The target is a DUF6985 domain-containing protein from Eubacteriales.

Target sequence: MSKEKFLIWGRAFELNVQYDCYEDEDILPAQKVAFAFFKGEADHILNSDQEIKKYCLENNGAEIGEVIDNIFKYVIPVSIFVKRDEKKHVVAVMCNYKFDIEHGIALLFVNEKLVQIGSQDIVS

Starting binder: MKKTFKFKIGNYTISVTSENIDLAEVRKEFIKVAIKQKVPIKEGFKEFDKFVDLLDKELKKQQ

Computed backbone of the complex, before any changes:
Amino acid sequence: MSKEKFLIWGRAFELNVQYDCYEDEDILPAQKVAFAFFKGEADHILNSDQEIKKYCLENNGAEIGEVIDNIFKYVIPVSIFVKRDEKKHVVAVMCNYKFDIEHGIALLFVNEKLVQIGSQDIVS
Amino acid sequence: MKKTFKFKIGNYTISVTSENIDLAEVRKEFIKVAIKQKVPIKEGFKEFDKFVDLLDKELKKQQ
């Protein structure tokens, strides 16, 4: 299990990178390529907290209020998950979430673009 | 520079340094202490929020 350094929403993290892999199979070369492209774009695609704040306010605005002053009060990145896909780069940032400890939050990226934020079930 | 922040939850004081911080583990510790001190879990979250704010201030000073 490898750890990689990321700058996410203005803070440095050292996160485990997990590859979706069947029992007794190796990581696909495509998964290694997907992570390399994601890592290369990470500073750009993970710098803004606007989309994750919007998600939190839409789902838990009653508990939060109108403004999030610091996203890390609610959402903490904990790992990177690389899905098994040979045609697309599918990578998720897995996070703990204050208001859903069991399911957390995943930020799903396809080809280095954020396409969905939701519970960790969106990456299954 | 390494700094130590102290927070009180019930009768217990949590000390956290500003280096090599694992936010998820720190939050877990604040909640665990709140449970042990038999105070509402939201008191643990409140103190964690203070830590997050102080950490942000400290990082801005170093830039």

Every structure and outcome here is a computed prediction, and none has been measured in an experiment.

What happens when the starting binder takes the substitutions R27→M/K60→E?

Prediction: The variant scores below the start, which remains the parent sequence. Binder R27, in helix 1, rests against target I76, while binder K60, in helix 2, has no lasting partner. The variant cannot be placed reliably on the target, so neither substitution can be singled out.

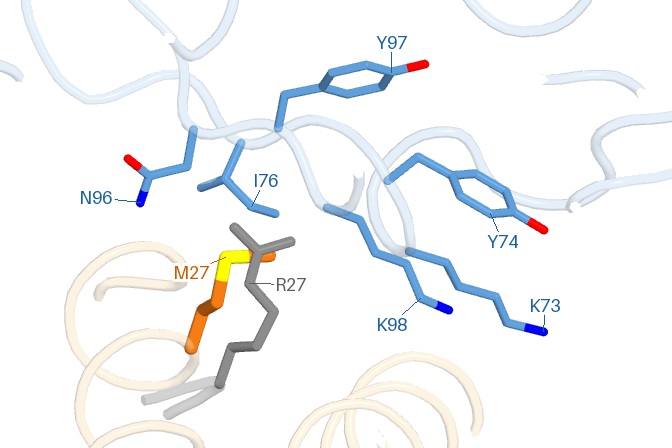
R27→M near target I76, N96, Y97 and K98, with the old side chain gray, the new one orange and target residues blue. The close-ups each come from a single predicted structure, whose polar contacts are dashed; the discussion ignores those that don't recur across predictions.

How does the binder respond to I21→Y/L23→E?

Prediction: Predicted binding is weaker, and no dependable pose emerges. In the parent, loop residue I21 only grazes target R11, but L23 in helix 1 nestles against target R11, F13, F72 and I76. A carboxylate is probably costly in that largely hydrophobic patch.

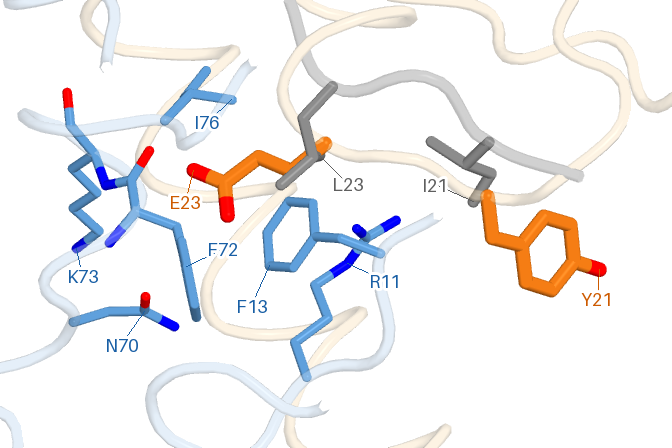
I21→Y/L23→E, overlaid on the parent's pose, near target R11, F13, F72 and I76.

What about V52→I/L59→E, both in helix 2?

Prediction: The modelled interface improves greatly, and this becomes the parent sequence. Binder I52 meets target N70, F72 and K73 as valine does, but with an extra carbon. Binder position 59, previously without a steady partner, now forms a salt bridge with target R11. Fuller packing and the charge pair may both contribute.

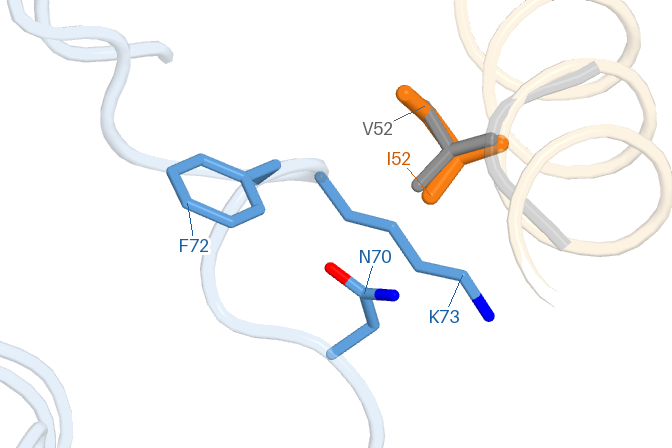
V52→I beside target N70, F72 and K73.

Where does F45→P/F48→Y take this new parent?

Prediction: It scores far below it, with no reliable placement. In the parent's helix 2, F45 lies against target K98 and F48 against target I76. Proline may distort the helix while removing a ring, and tyrosine brings a hydroxyl to a nonpolar contact.

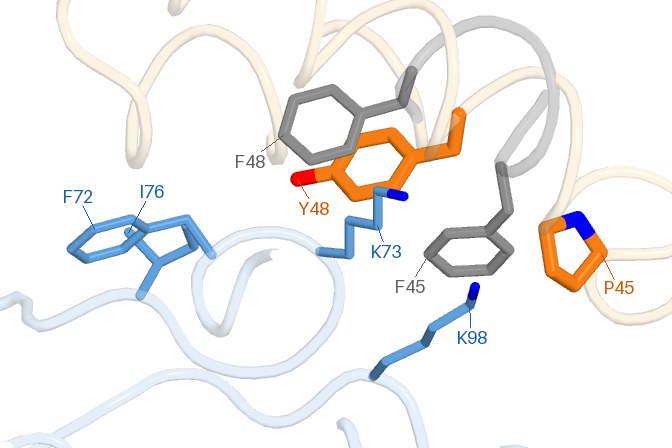
F45→P/F48→Y with target F72, K73, I76 and K98.

Suppose helix 2 takes two leucines, F45→L/D49→L. What follows?

Prediction: The predicted effect is negative. Binder position 45 moves from target K98 to I101, and position 49 from target K73 to K98. The whole binder shifts, making new contacts with target K3, F13 and E14, while its R27 leaves target I76 and its I52 leaves target N70. The new arrangement apparently does not repay those losses.

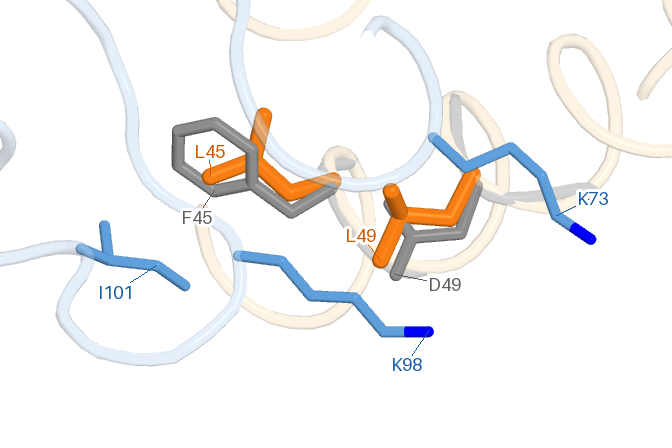
F45→L/D49→L, with the parent overlaid on the new pose, near target K73, K98 and I101.

What do the substitutions D49→N/D53→E do in the same helix?

Prediction: They are predicted to be very harmful. Binder position 49 still touches target K73, and position 53 keeps both its salt bridge to that lysine and its closeness to the negatively charged target D69. Some packing is even added, so the contacts do not explain the drop, though losing the charge at 49 may matter.

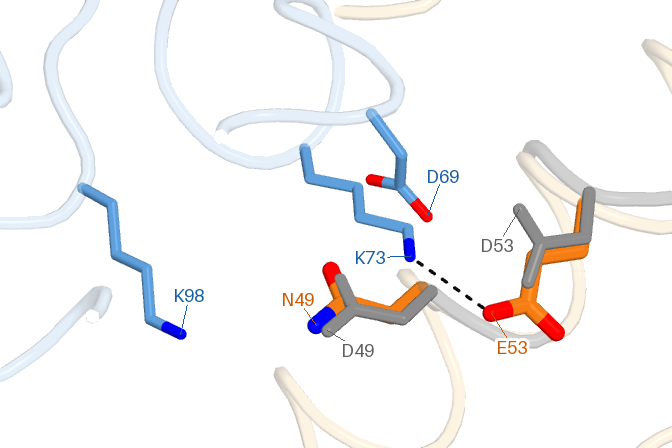
D49→N/D53→E beside target D69, K73 and K98.

How does A24→W/D53→Q fare?

Prediction: Predicted binding is much weaker, and the pose is uncertain. Binder A24, in helix 1, sits at the edge of contact with target I76, V78 and N96, where tryptophan may not fit. Glutamine at binder position 53 also gives up the charge that pairs with target K73.

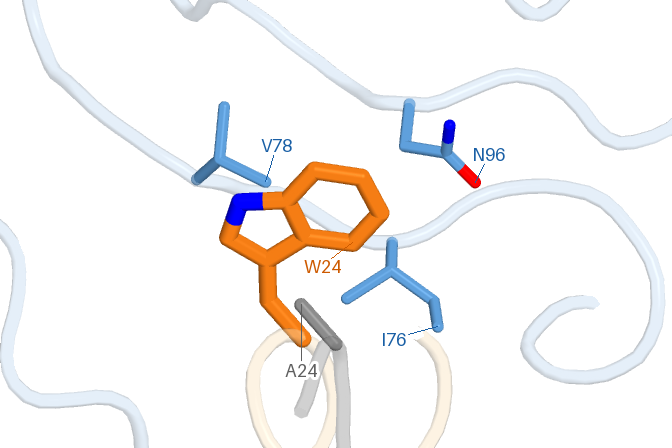
A24→W near target I76, V78 and N96.

What comes of R27→K/D49→Q?

Prediction: The variant scores far below the parent and finds no convincing pose. In the parent, R27 touches target I76 and D49 touches target K73. Lysine keeps the charge but lacks arginine's flat guanidinium group, while glutamine removes an acid near target lysines. Either could be responsible.

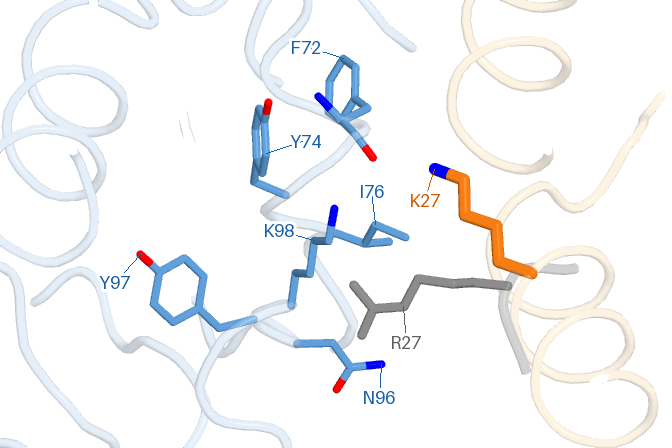
R27→K, overlaid on the parent's pose, near target I76, N96, Y97 and K98.

And if helix 1 carries A24→N/R27→F?

Prediction: The pair is predicted to be harmless but no help, so the parent stays. Binder N24 hydrogen-bonds to target N96 and the P77 backbone, and leans on target V78. Binder F27 keeps target I76 and adds N96 and K98. More contacts need not mean a better design, perhaps because polar groups must shed water to make them.

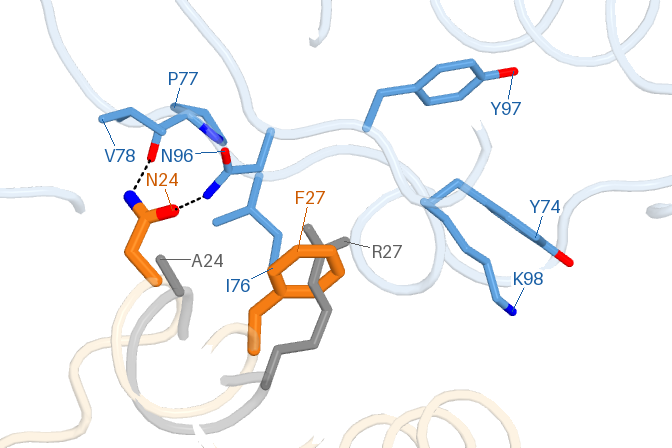
A24→N/R27→F with target I76, P77, V78, N96 and K98.

What is the effect of L23→S/I52→W?

Prediction: The predicted effect is strongly negative, leaving no trustworthy pose. Binder L23 and I52 both touch target F72 in the parent. Serine probably offers too little nonpolar surface there, and tryptophan may be too bulky for the space by target N70 and K73.

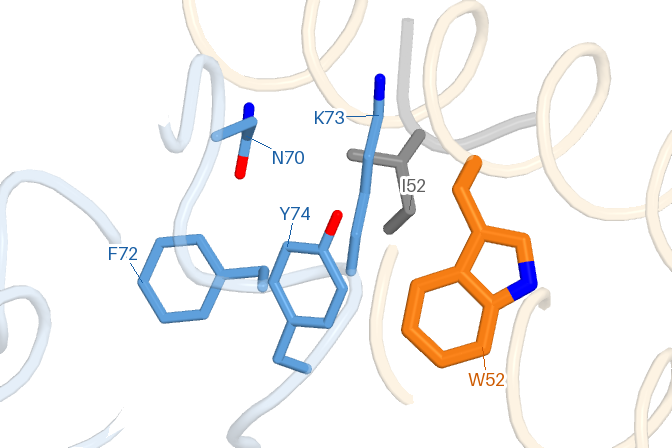
I52→W, overlaid on the parent's pose, beside target N70, F72 and K73.

How does a round with L23→I/F45→T turn out?

Prediction: It scores far below the parent, and the binder's position is unresolved. Isoleucine changes the shape facing target F13, F72 and I76, while threonine removes the ring lying on target K98. Both branch near the backbone, which helices tend to disfavor, but their effects cannot be separated.

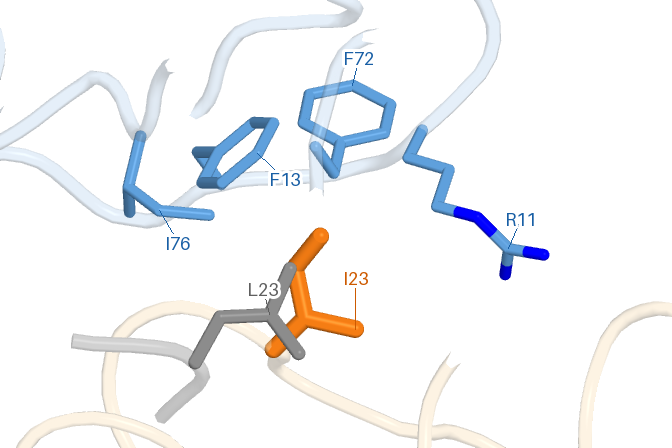
L23→I among target R11, F13, F72 and I76.

What should we expect from L23→V/I31→L, both in helix 1?

Prediction: Predicted binding is stronger, and both substitutions enter the parent sequence. Binder V23 retains only target I76, and L31 now brushes target I101. Binder R27 leaves target I76 for N96 and a hydrogen bond to the Y97 backbone, while binder F45 gains target I101. The benefit may lie in this resettling. Since valine also branches near the backbone, such branching at 23 is unlikely to explain the previous round alone.

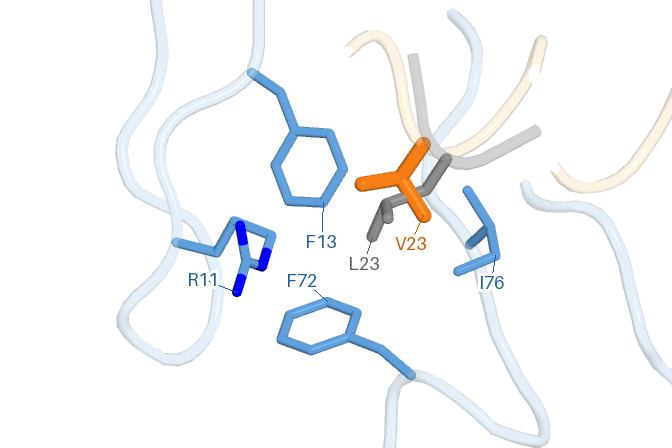
L23→V among target R11, F13, F72 and I76.

What if two side chains each lose a carbon, with I52→V/E59→D?

Prediction: The modelled interface deteriorates. Binder V52 still meets target N70, F72 and K73, and binder D59 still pairs with target R11. With the partners unchanged, the difference presumably lies in snugness or salt-bridge geometry.

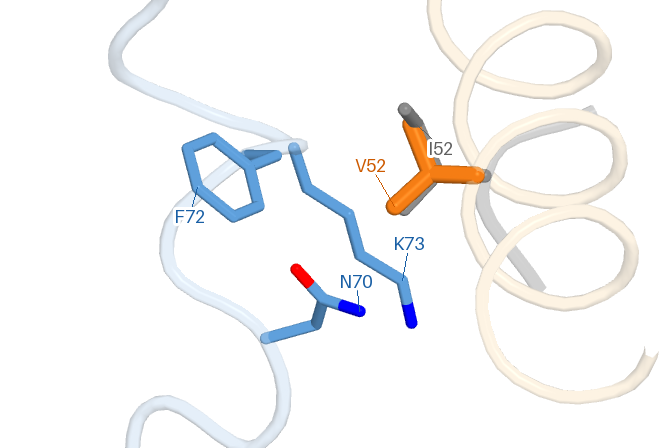
I52→V beside target N70, F72 and K73.

How do L55→I/K60→R, in helix 2, change the picture?

Prediction: The pair is predicted to be helpful and is carried forward. Binder position 55 loosens its contact with target R11, and position 60 still has no stable partner. Elsewhere, binder V23 gains target F13 and binder R27 regains target I76, which suggests an indirect benefit through the seating of helix 1.

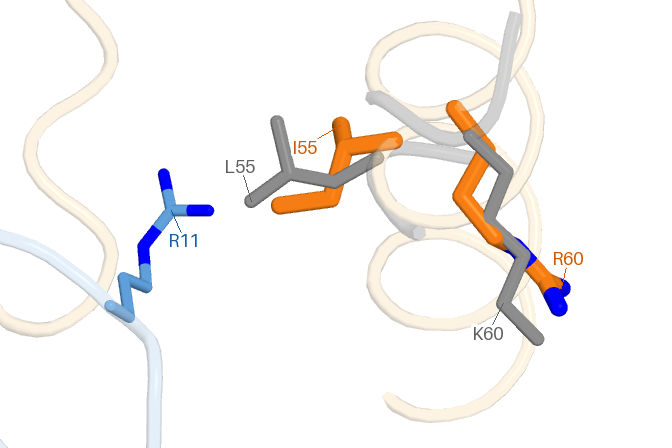
L55→I/K60→R with target R11.

What happens with V23→L/F45→Y?

Prediction: This variant scores below the parent. Binder L23 recovers target R11 and F72, but binder Y45 holds only target K98, losing I101. Binder R27 also lets go of target N96 and Y97, and binder D49 loses a salt bridge that the parent makes with target K98. The losses on this side seem to outweigh the gains on the other.

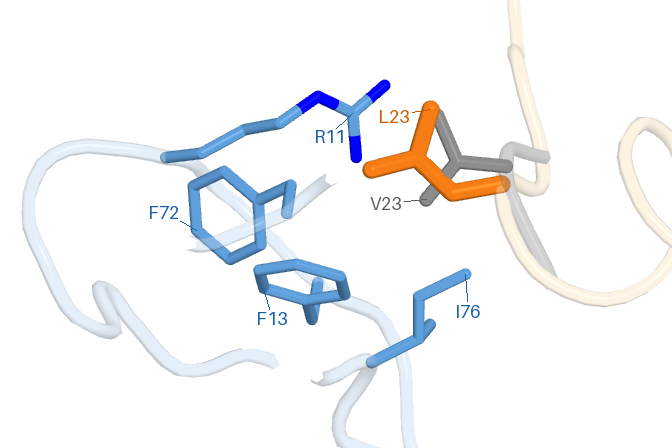
V23→L among target R11, F13, F72 and I76.

How does the same tyrosine do in R27→L/F45→Y?

Prediction: The modelled interface deteriorates sharply. Binder L27 still touches target I76 and N96, but its side chain cannot hydrogen-bond to the target's Y97 backbone. Binder Y45 keeps target K98 and I101 and adds a hydrogen bond to target N96, which does not rescue the pair.

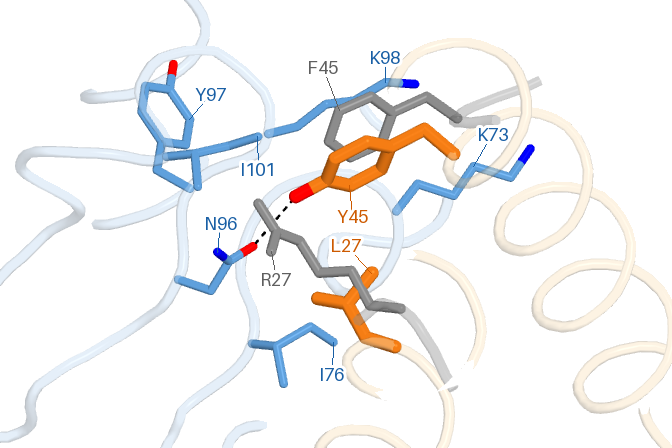
R27→L/F45→Y with target I76, N96, Y97, K98 and I101.

What about exchanging two aromatic residues, F45→Y/F48→W?

Prediction: Predicted binding is far weaker. Binder Y45 hydrogen-bonds to the target's K98 backbone and trades target I101 for F99. Binder W48 keeps target I76, adds K73 and bonds to the F72 backbone. However, binder V23 loses target F13 and binder R27 loses its bond to target Y97, so the larger side chains may unseat helix 1.

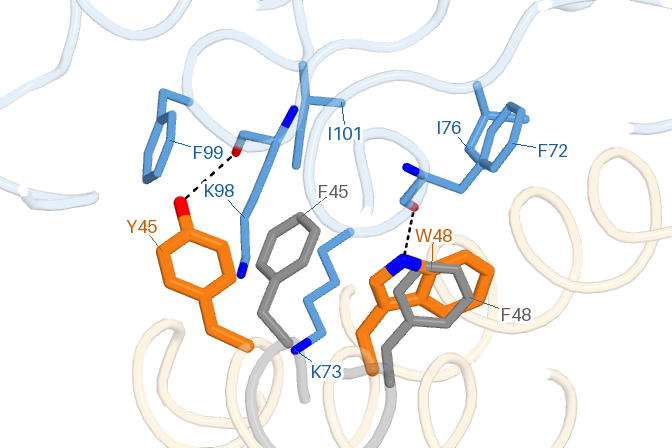
F45→Y/F48→W with target F72, K73, I76, K98, F99 and I101.

Where does I41→F/F45→Y lead?

Prediction: The predicted effect is strongly negative, with no credible pose. In the parent's helix 2, I41 skims target I101, which binder F45 also touches. Enlarging both may crowd that target loop.

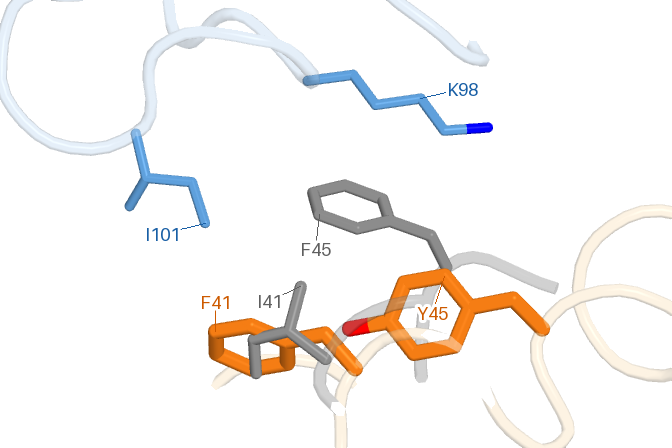
I41→F/F45→Y, overlaid on the parent's pose, near target K98 and I101.

What does V23→L/K36→E do?

Prediction: It scores about level with the parent, which is retained. Binder L23 again adds target R11 and F72, while position 36 in helix 1 makes no consistent contact with either charge. Leucine and valine therefore look comparable at 23, pointing to F45→Y as the likelier liability in V23→L/F45→Y.

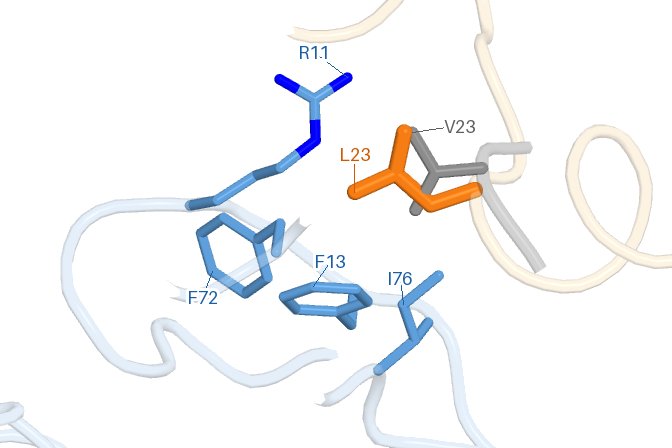
V23→L beside target R11, F13, F72 and I76.

The best design carries L23→V/I31→L/V52→I/L55→I/L59→E/K60→R. It scores far above the start, and its interface is predicted with confidence.

Final binder: MKKTFKFKIGNYTISVTSENIDVAEVRKEFLKVAIKQKVPIKEGFKEFDKFIDLIDKEERKQQ

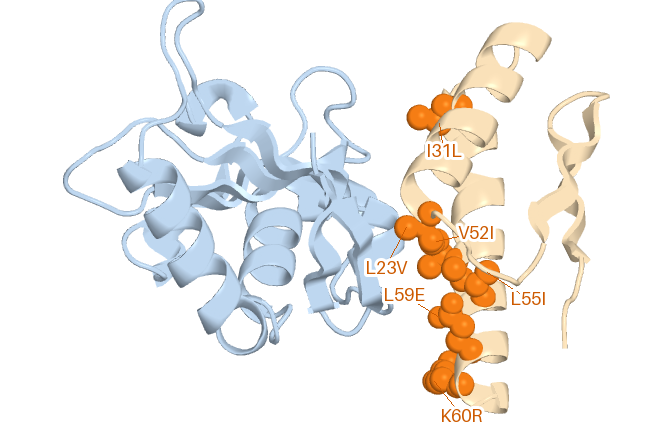
The final complex, with the target pale blue, the binder pale orange and side chains that differ from the start as orange spheres.

So what does this target want from a binder? The predictions favor nonpolar side chains over target F13, F72 and I76: valine or leucine at binder position 23, phenylalanine at 48 and isoleucine at 52. Alongside, they favor binder R27 reaching the target's Y97 backbone, and binder F45 lying against target K98 and I101. Acidic residues complete the interface, with binder D49, D53 and E59 pairing with target K98, K73 and R11 respectively.

Because the substitutions come in pairs, the warnings are inferences. Every variant that replaces binder F45, even with tyrosine, scores lower, as does every one that alters D49 or D53. The predictions also disfavor variants with a polar residue at binder position 23 or tryptophan at 24, 48 or 52, and they do not reward new hydrogen bonds gained at the expense of these established contacts.